# Nanobody variants against a phage terminase small subunit

The target is a putative P27 family phage terminase small subunit from Alphaproteobacteria, or possibly one domain of it.

Target sequence: MNKPRQPRYADIFRGDAEKEAEAKAVWHEVVGELDEKGLITETRLKIADRYARACAEYAVLYPIAASEGPVKTGPNGGDVFNFNWSACEKLNDRMAKFEDQLRLDLRHSDVSEKPAPANPTKADDYLD

Starting nanobody, numbered sequentially along the chain: QVQLVESGGGLVQAGGSLRLSCAASGFTISDYVSAWFRRAPGKEREFVAAISASKRWTFYTDSVKGRFTISRDHAKNTVSLQMNSLRPEDTAVYYCATVDEETNKVYWGQGTRVTVSA

A model of the two together, with the target as the first chain:
């Protein structure tokens, strides 16, 4: 059986090596889990790709949001809602929805802790 | 009248615990993002922890992760910060904040002092 082809995250995240590495790592783990469960489908691979991209964005944005919090000093010196925080909330909700659709174990909702960074993996089973 | 009142601060030895509470009046706290900030003597305000309106997830600054837990009690209309394994660098005035994402309004409490002795 042919192995699912990884999206070209190097092209998608050109110039952002951290996002590229995170997306590759997430894709490898998710597709591996789907394969083990016999759940590979075209639809689930599309969802896995959207999930990997959301995780990549979250991984880069979360440290910024966590250091700033939901309130920051705006351009005019007053306290304003931090849009980085809003983006993280939206990404977290989106990732949770994809995890449910992919039937994954809970990765990002456990006591609302920051998820562990994905380790880079060799993709010998899934050509980059 | 919208008001936030912090409580639970005090003096504690390093390694000890405190639980801060922030009581909201004039609004339902669970409809908003809630956060704790702190300001140490001679330093700028820094973010500590936050909890989303959906209650799905929380944020913590790296220096408190694993030691502090933010939570919300709908019935009491409060947000709390459980602070364990306290260190002298946690000494600060702690401020509760809420954020209305729709209007961009930010509400602050007056602060509660936490002192952690060596």
């Amino acid at each position: 059986m042919n192995k699912p082809r990884q999206p070209r995250y190097a092209d998608i995240f050109r110039g952002d090596a951290e996002k590229e590495a995170e997306a590759k790592a997430v894709w490898h783990e998710v597709v591996g889990e789907l394969d083990e469960k016999g759940l590979i489908t075209e639809t689930r691979l599309k969802i896995a790709d959207r999930y990997a991209r959301a995780c990549a964005e979250y991984a880069v944005l979360y440290p910024i949001a966590a250091s700033e919090g939901p309130v920051k000093t705006g351009p005019n010196g007053g306290d304003v809602f931090n849009f980085n925080w809003s983006a993280c909330e939206k990404l977290n909700d989106r990732m949770a929805k994809f995890e449910d659709q992919l039937r994954l174990d809970l990765r990002h909702s456990d006591v609302s802790e920051k998820p562990a960074p994905a380790n880079p993996t060799k993709a010998d089973d899934y050509l980059d | 009248q919208v008001q936030l009142v912090e409580s639970g601060g005090g003096l504690v030895q390093a390694g000890g615990s405190l639980r801060l509470s922030c009581a909201a009046s004039g609004f339902t706290i669970s409809d908003y993002v809630s956060a704790w900030f702190r300001r140490a003597p001679g330093k700028e305000r820094e973010f500590v922890a936050a909890i989303s309106a959906s209650k799905r997830w929380t944020f913590y600054t790296d220096s408190v992760k694993g030691r502090f837990t933010i939570s919300r009690d709908h019935a009491k209309n409060t947000v709390s910060l459980q602070m364990n394994s306290l260190r002298p660098e946690d000494t600060a005035v702690y401020y509760c904040a809420t954020v209305d994402e729709e209007t961009n309004k930010v509400y602050w409490g007056q602060g509660t002092r936490v002192t952690v002795s060596a």

All structures and effects on binding described here come from computation, not from experiment.

## The CDR2 and CDR3 contacts

What happens when the binder takes both T58->L and V99->F? T58, in CDR2, makes a backbone hydrogen bond with target S112, and V99, in CDR3, rests against target F81.

Result: The candidate is expected to be a weaker binder than the start. It cannot be placed reliably on the target, and neither mutation can be blamed alone.

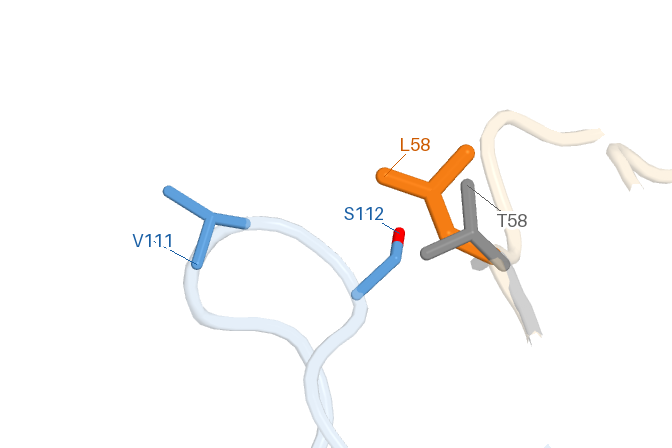
T58->L laid onto the earlier pose, with the old side chain gray, the new one orange, and target V111 and S112 blue. Only one of the repeated predictions is pictured each time, with dashes for its possible hydrogen bonds; only those that persist from model to model count as bonds in the text.

How do A50->I and W57->N fare together in CDR2? A50 lies against target P70 and W85, and W57 against target N92.

Result: A weaker binder is expected, and its position on the target is uncertain. Crowding at position 50 or loss of the large ring at 57 could each contribute.

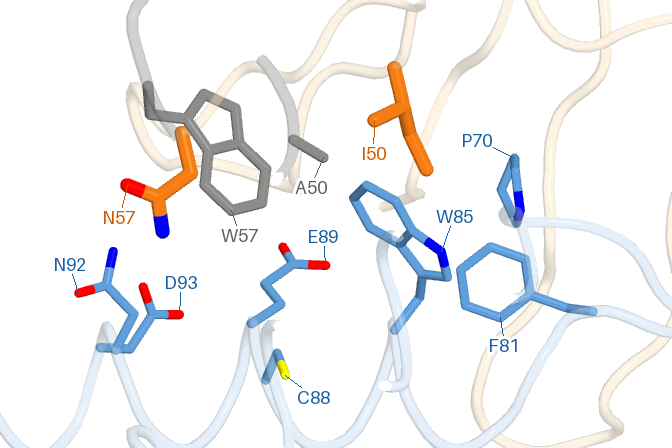
A50->I and W57->N with target residues including P70, W85 and N92.

What about S54->K with T58->I, also in CDR2? S54 has no consistent partner, while T58 has its backbone bond to target S112.

Result: This candidate is expected to be a stronger binder and becomes the running best. In a shifted pose, I58 makes a backbone hydrogen bond with target T121 and touches target A123, while K54 stays free. The nonpolar contact may help, but the two mutations cannot be separated.

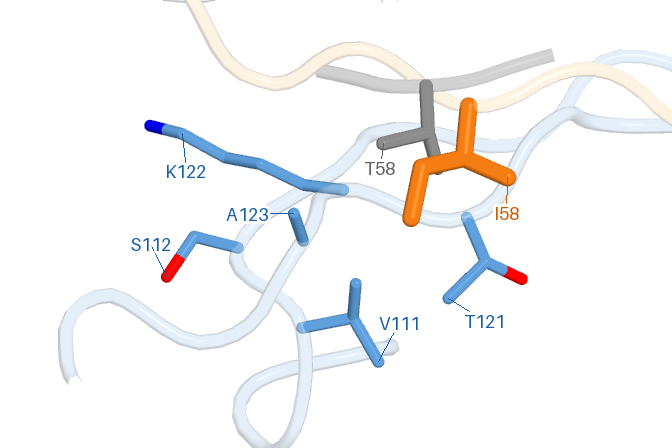
T58->I with target S112, T121 and A123.

What does A50->I do alone, where the binder's alanine meets target P70 and W85?

Result: The prediction is a far weaker binder than the running best, with no dependable pose. The space beside the two target rings probably fits a methyl group but not a larger, branched side chain.

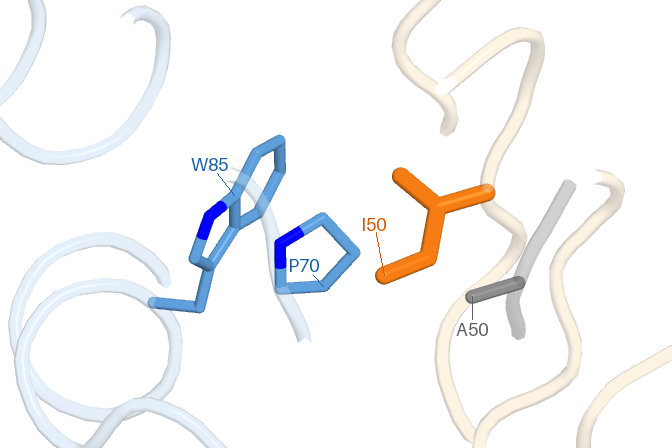
A50->I beside target P70 and W85.

## CDR3 and the target's strands

How does N104->E affect the binder? The asparagine only grazes target D79, V80 and F81.

Result: Expected binding is about the same, and the mutation is not kept. The pose moves, E104 leans on target F81, and binder F47 reaches target S67, without any evident net benefit.

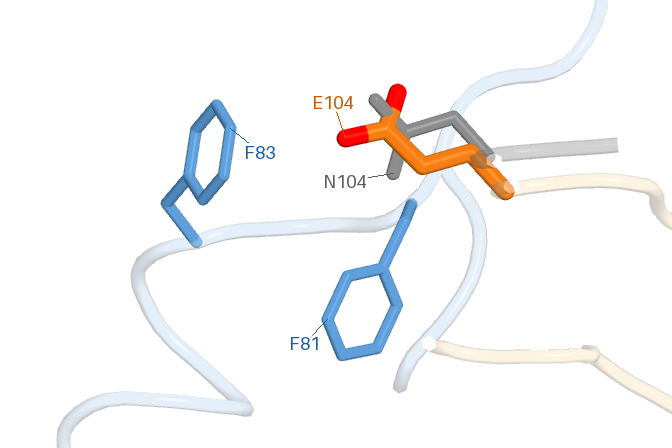
N104->E near target F81 and F83.

What follows from V106->I, given that the binder's valine sits against target V71, D79 and V80?

Result: A stronger binder is expected, so I106 joins the running best. It keeps the same partners, and its extra carbon may fill the space against the strands more fully. The pose also adjusts, bringing binder W57 against target D93 and letting binder K65 hydrogen-bond to target Y62.

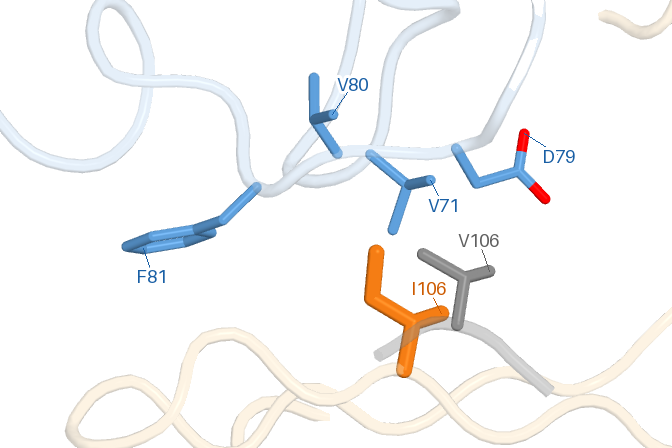
V106->I with target V71, D79, V80 and F81.

Binder E101 touches target F81 and lies near target E89, another negative charge. What does E101->I do?

Result: The candidate is expected to be a weaker binder. I101 hardly reaches F81, and the bond from binder K65 to target Y62 disappears. These losses seem to outweigh any relief from charge repulsion.

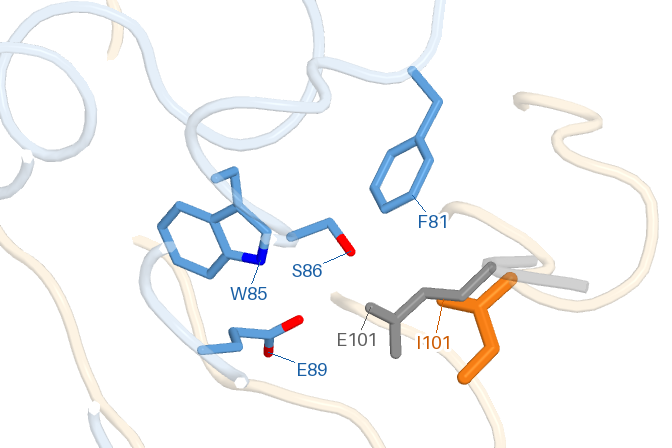
E101->I with target F81, W85 and E89.

## Around target F81 and the E89 helix

In CDR2, A53 makes only glancing contact with target E89. How does A53->R compare?

Result: Arginine is predicted to make a weaker binder. Despite its opposite charge, it forms no salt bridge with E89 and still only grazes it. The cost may arise elsewhere, as binder F37 loses target P70 and binder W57 loses target A96.

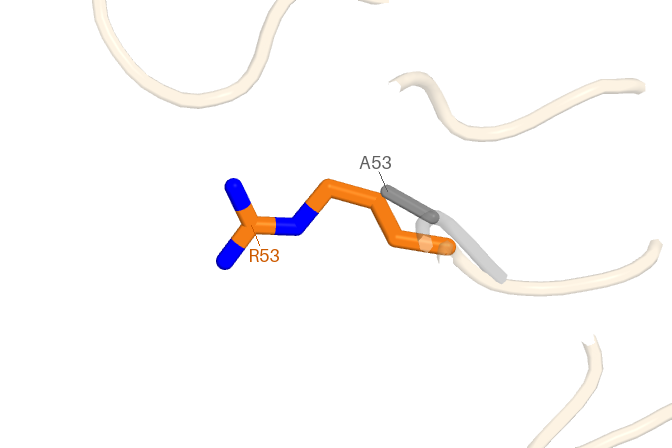
A53->R, with no target residue close enough to be drawn.

What is the effect of V99->P in CDR3, where valine rests on target F81?

Result: This is expected to be a weaker binder. P99 touches target P70, V71 and F81, while binder N104 trades its packing against F81 for a hydrogen bond to that residue's backbone and contact with target V80. The contacts do not explain the decline, though proline may constrain the loop unfavorably.

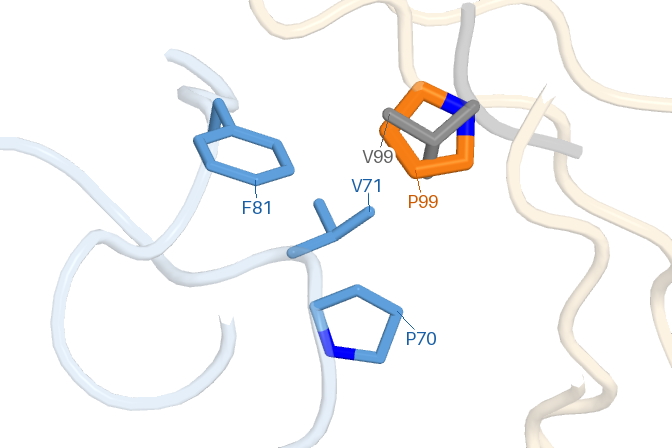
V99->P with target P70, V71 and F81.

Binder W57 lies across target N92, D93 and A96 and hydrogen-bonds to D93. What comes of W57->T?

Result: A weaker binder is predicted. Threonine only brushes N92, and in the altered pose binder F59 gains target A66 while binder F37 loses target P70. A small side chain apparently cannot cover the helix as the indole ring does.

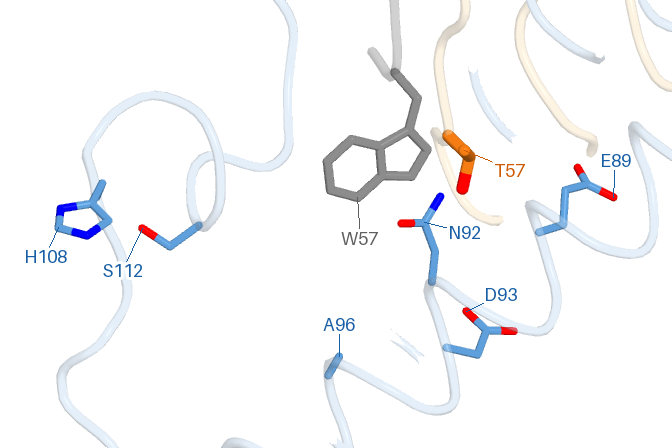
W57->T facing target N92, D93 and A96.

How does the binder respond to S52->K, at a CDR2 serine that sits against target E89?

Result: It is expected to be a far weaker binder. K52 forms a salt bridge with E89, and the pose shifts to bring binder F59 against target A65 and A66. However, binder W57 loses both its packing and its hydrogen bond with target D93, and binder F37 leaves target P70. Making room for lysine probably costs more than the charge pair returns.

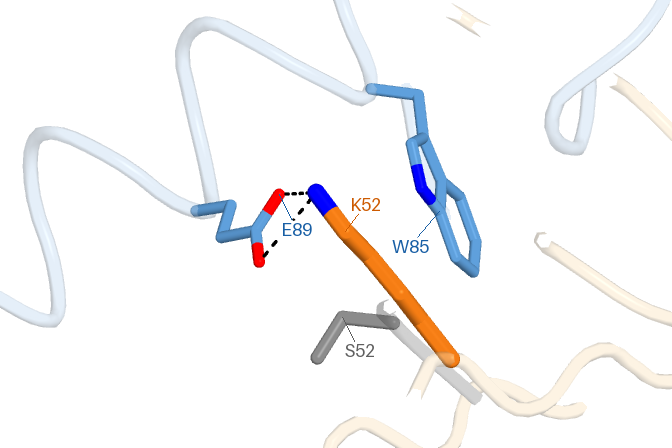
S52->K beside target W85 and E89.

What do K54->W and I58->N do together in CDR2? In the running best, K54 has no regular partner, and I58 now only skims target S112, E113 and K114.

Result: The pair is expected to give a weaker binder. W54 reaches target Y126, but N58 holds no lasting contact, and binder F37 comes off target P70 as the pose changes. Either mutation could be responsible.

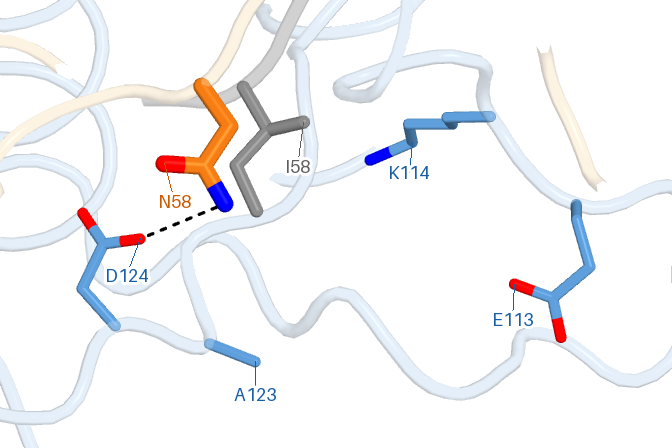
I58->N with target E113, K114, A123 and D124.

How does A53->V fare alongside E101->D? Binder A53 grazes target E89, and binder E101 touches target F81 near that same glutamate.

Result: The expectation is a weaker binder. V53 has no stable contact, while D101 keeps both F81 and the nearby like charge. The pose moves, separating binder S52 from target E89 and costing binder W57 its packing on target D93 and A96. That loosening may explain the result, whichever mutation causes it.

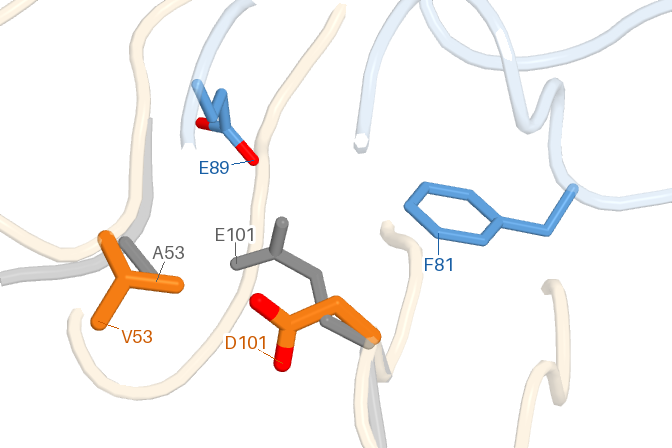
A53->V and E101->D with target F81 and E89, the old binder laid onto the new pose.

What happens with W57->R, which replaces the binder's ring lying over target N92, D93 and A96?

Result: The candidate is predicted to be a weaker binder. R57 touches N92 and forms salt bridges with target E89 and D93. Yet the pose shifts, and binder S52, F59 and K65 lose their respective contacts with target E89, C88 and Y62. As with threonine, the likely lesson is that a broad ring suits this site better.

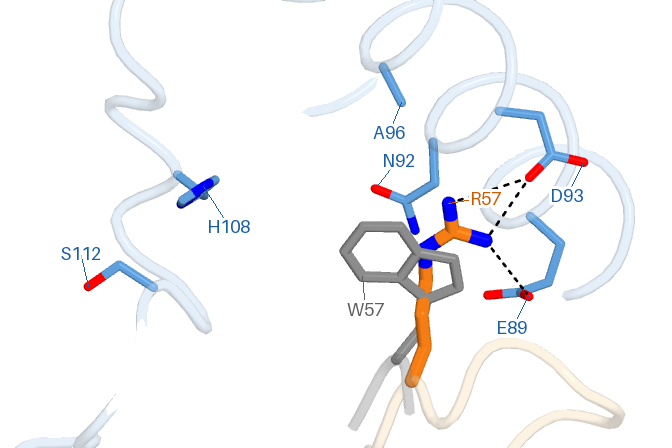
W57->R with target E89, N92, D93 and A96.

## The edge of CDR2 and the CDR3 patch

What is the outcome of R56->Y with V99->Y? Binder R56 lightly touches target P115, A116 and A123, and binder V99 lies against target F81.

Result: A far weaker binder is expected. Y56 only brushes target V111. Y99 keeps F81, but binder N104 loses it, and binder K65 loses its bond to target Y62. Both candidates with an aromatic residue at 99 fare poorly, which suggests crowding, although each carries a second mutation.

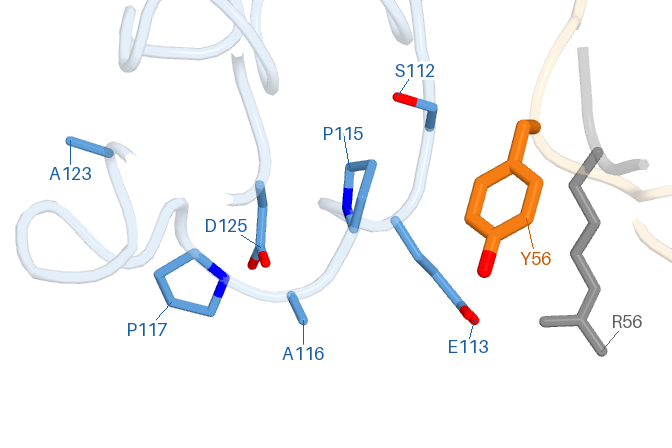
R56->Y with target residues including P115, A116 and A123.

Binder I106 sits against target V71, D79 and V80. How does I106->M compare?

Result: Methionine is expected to give a far weaker binder, and no reliable pose emerges. Since valine and isoleucine both fit, the site may need a compact, beta-branched shape as well as hydrophobicity.

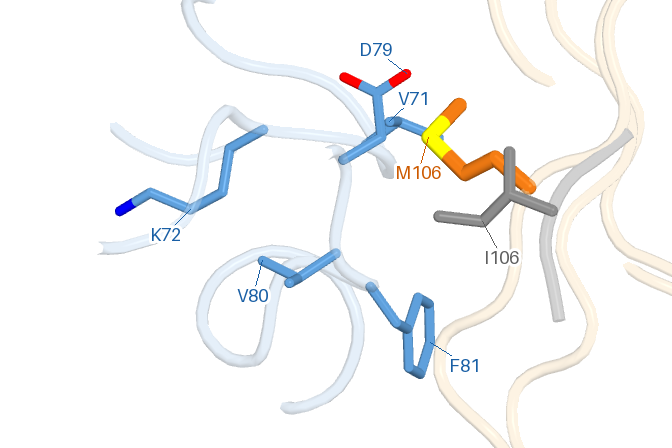
I106->M laid onto the earlier pose, with target V71, D79 and V80.

What does R56->Q change, given the binder arginine's faint contacts with target P115, A116 and A123?

Result: Predicted binding is essentially unchanged, and the running best stays. The pose shifts and Q56 has no consistent partner, suggesting that the arginine's charge and contacts add little.

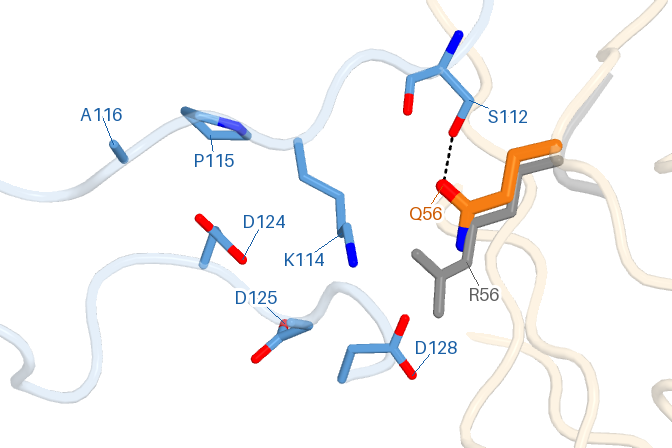
R56->Q with target P115, A116, D124 and D125.

And what does R56->G do at that same lightly touching binder position?

Result: This candidate is expected to be a stronger binder and becomes the running best. The pose moves, but G56 makes no steady contact that would explain the gain. Because glutamine also removes the charge without benefit, glycine's backbone freedom or lack of bulk may help CDR2 settle.

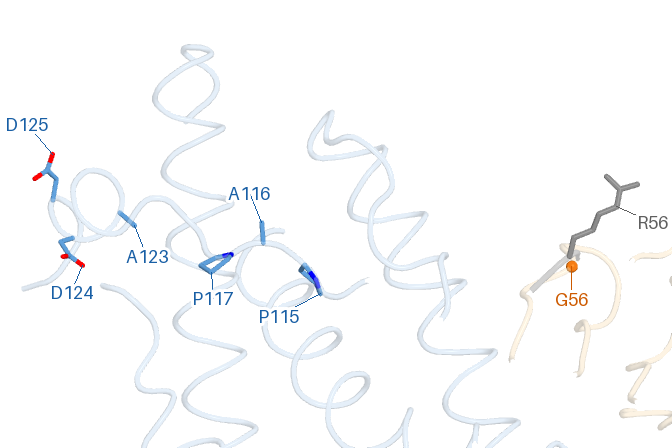
R56->G with target P115, A116 and A123.

## The whole interface

The best design overall carries S54->K, R56->G, T58->I and V106->I. It is expected to be a far stronger binder than the start, and its interface is modelled with moderate confidence.

Final sequence: QVQLVESGGGLVQAGGSLRLSCAASGFTISDYVSAWFRRAPGKEREFVAAISAKKGWIFYTDSVKGRFTISRDHAKNTVSLQMNSLRPEDTAVYYCATVDEETNKIYWGQGTRVTVSA

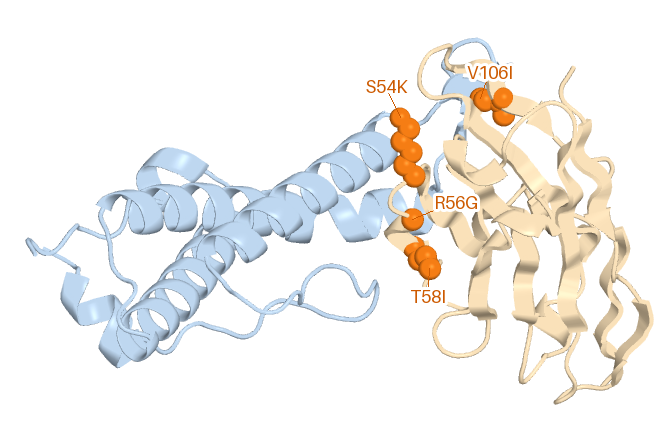
The final complex, with the target pale blue, the binder pale orange, and side chains that differ from the start as orange spheres.

The predictions favor a binder that covers target P70 and W85 with small side chains at V33, A35 and A50, flanked by aromatic F37, F47 and F59. Of these, only position 50 is varied, and alanine does far better than isoleucine. On the target's strands, they favor isoleucine at binder position 106, with V99 and E101 retained against target F81. Framework R45 and W108, both unvaried, supply a salt bridge and a hydrogen bond to target D79.

Along the target helix, the predictions favor a small serine at binder position 52 and tryptophan at 57, with glycine at 56. In the final model, binder K55 also pairs with target D93. Binder K54 and I58 are supported only as a pair.

The predictions argue against bulk at binder positions 50 and 52, methionine at 106, and proline or possibly aromatics at 99. They also disfavor long, positively charged side chains at 52, 53 or 57: even where a salt bridge forms, existing packing is lost and a weaker binder is expected.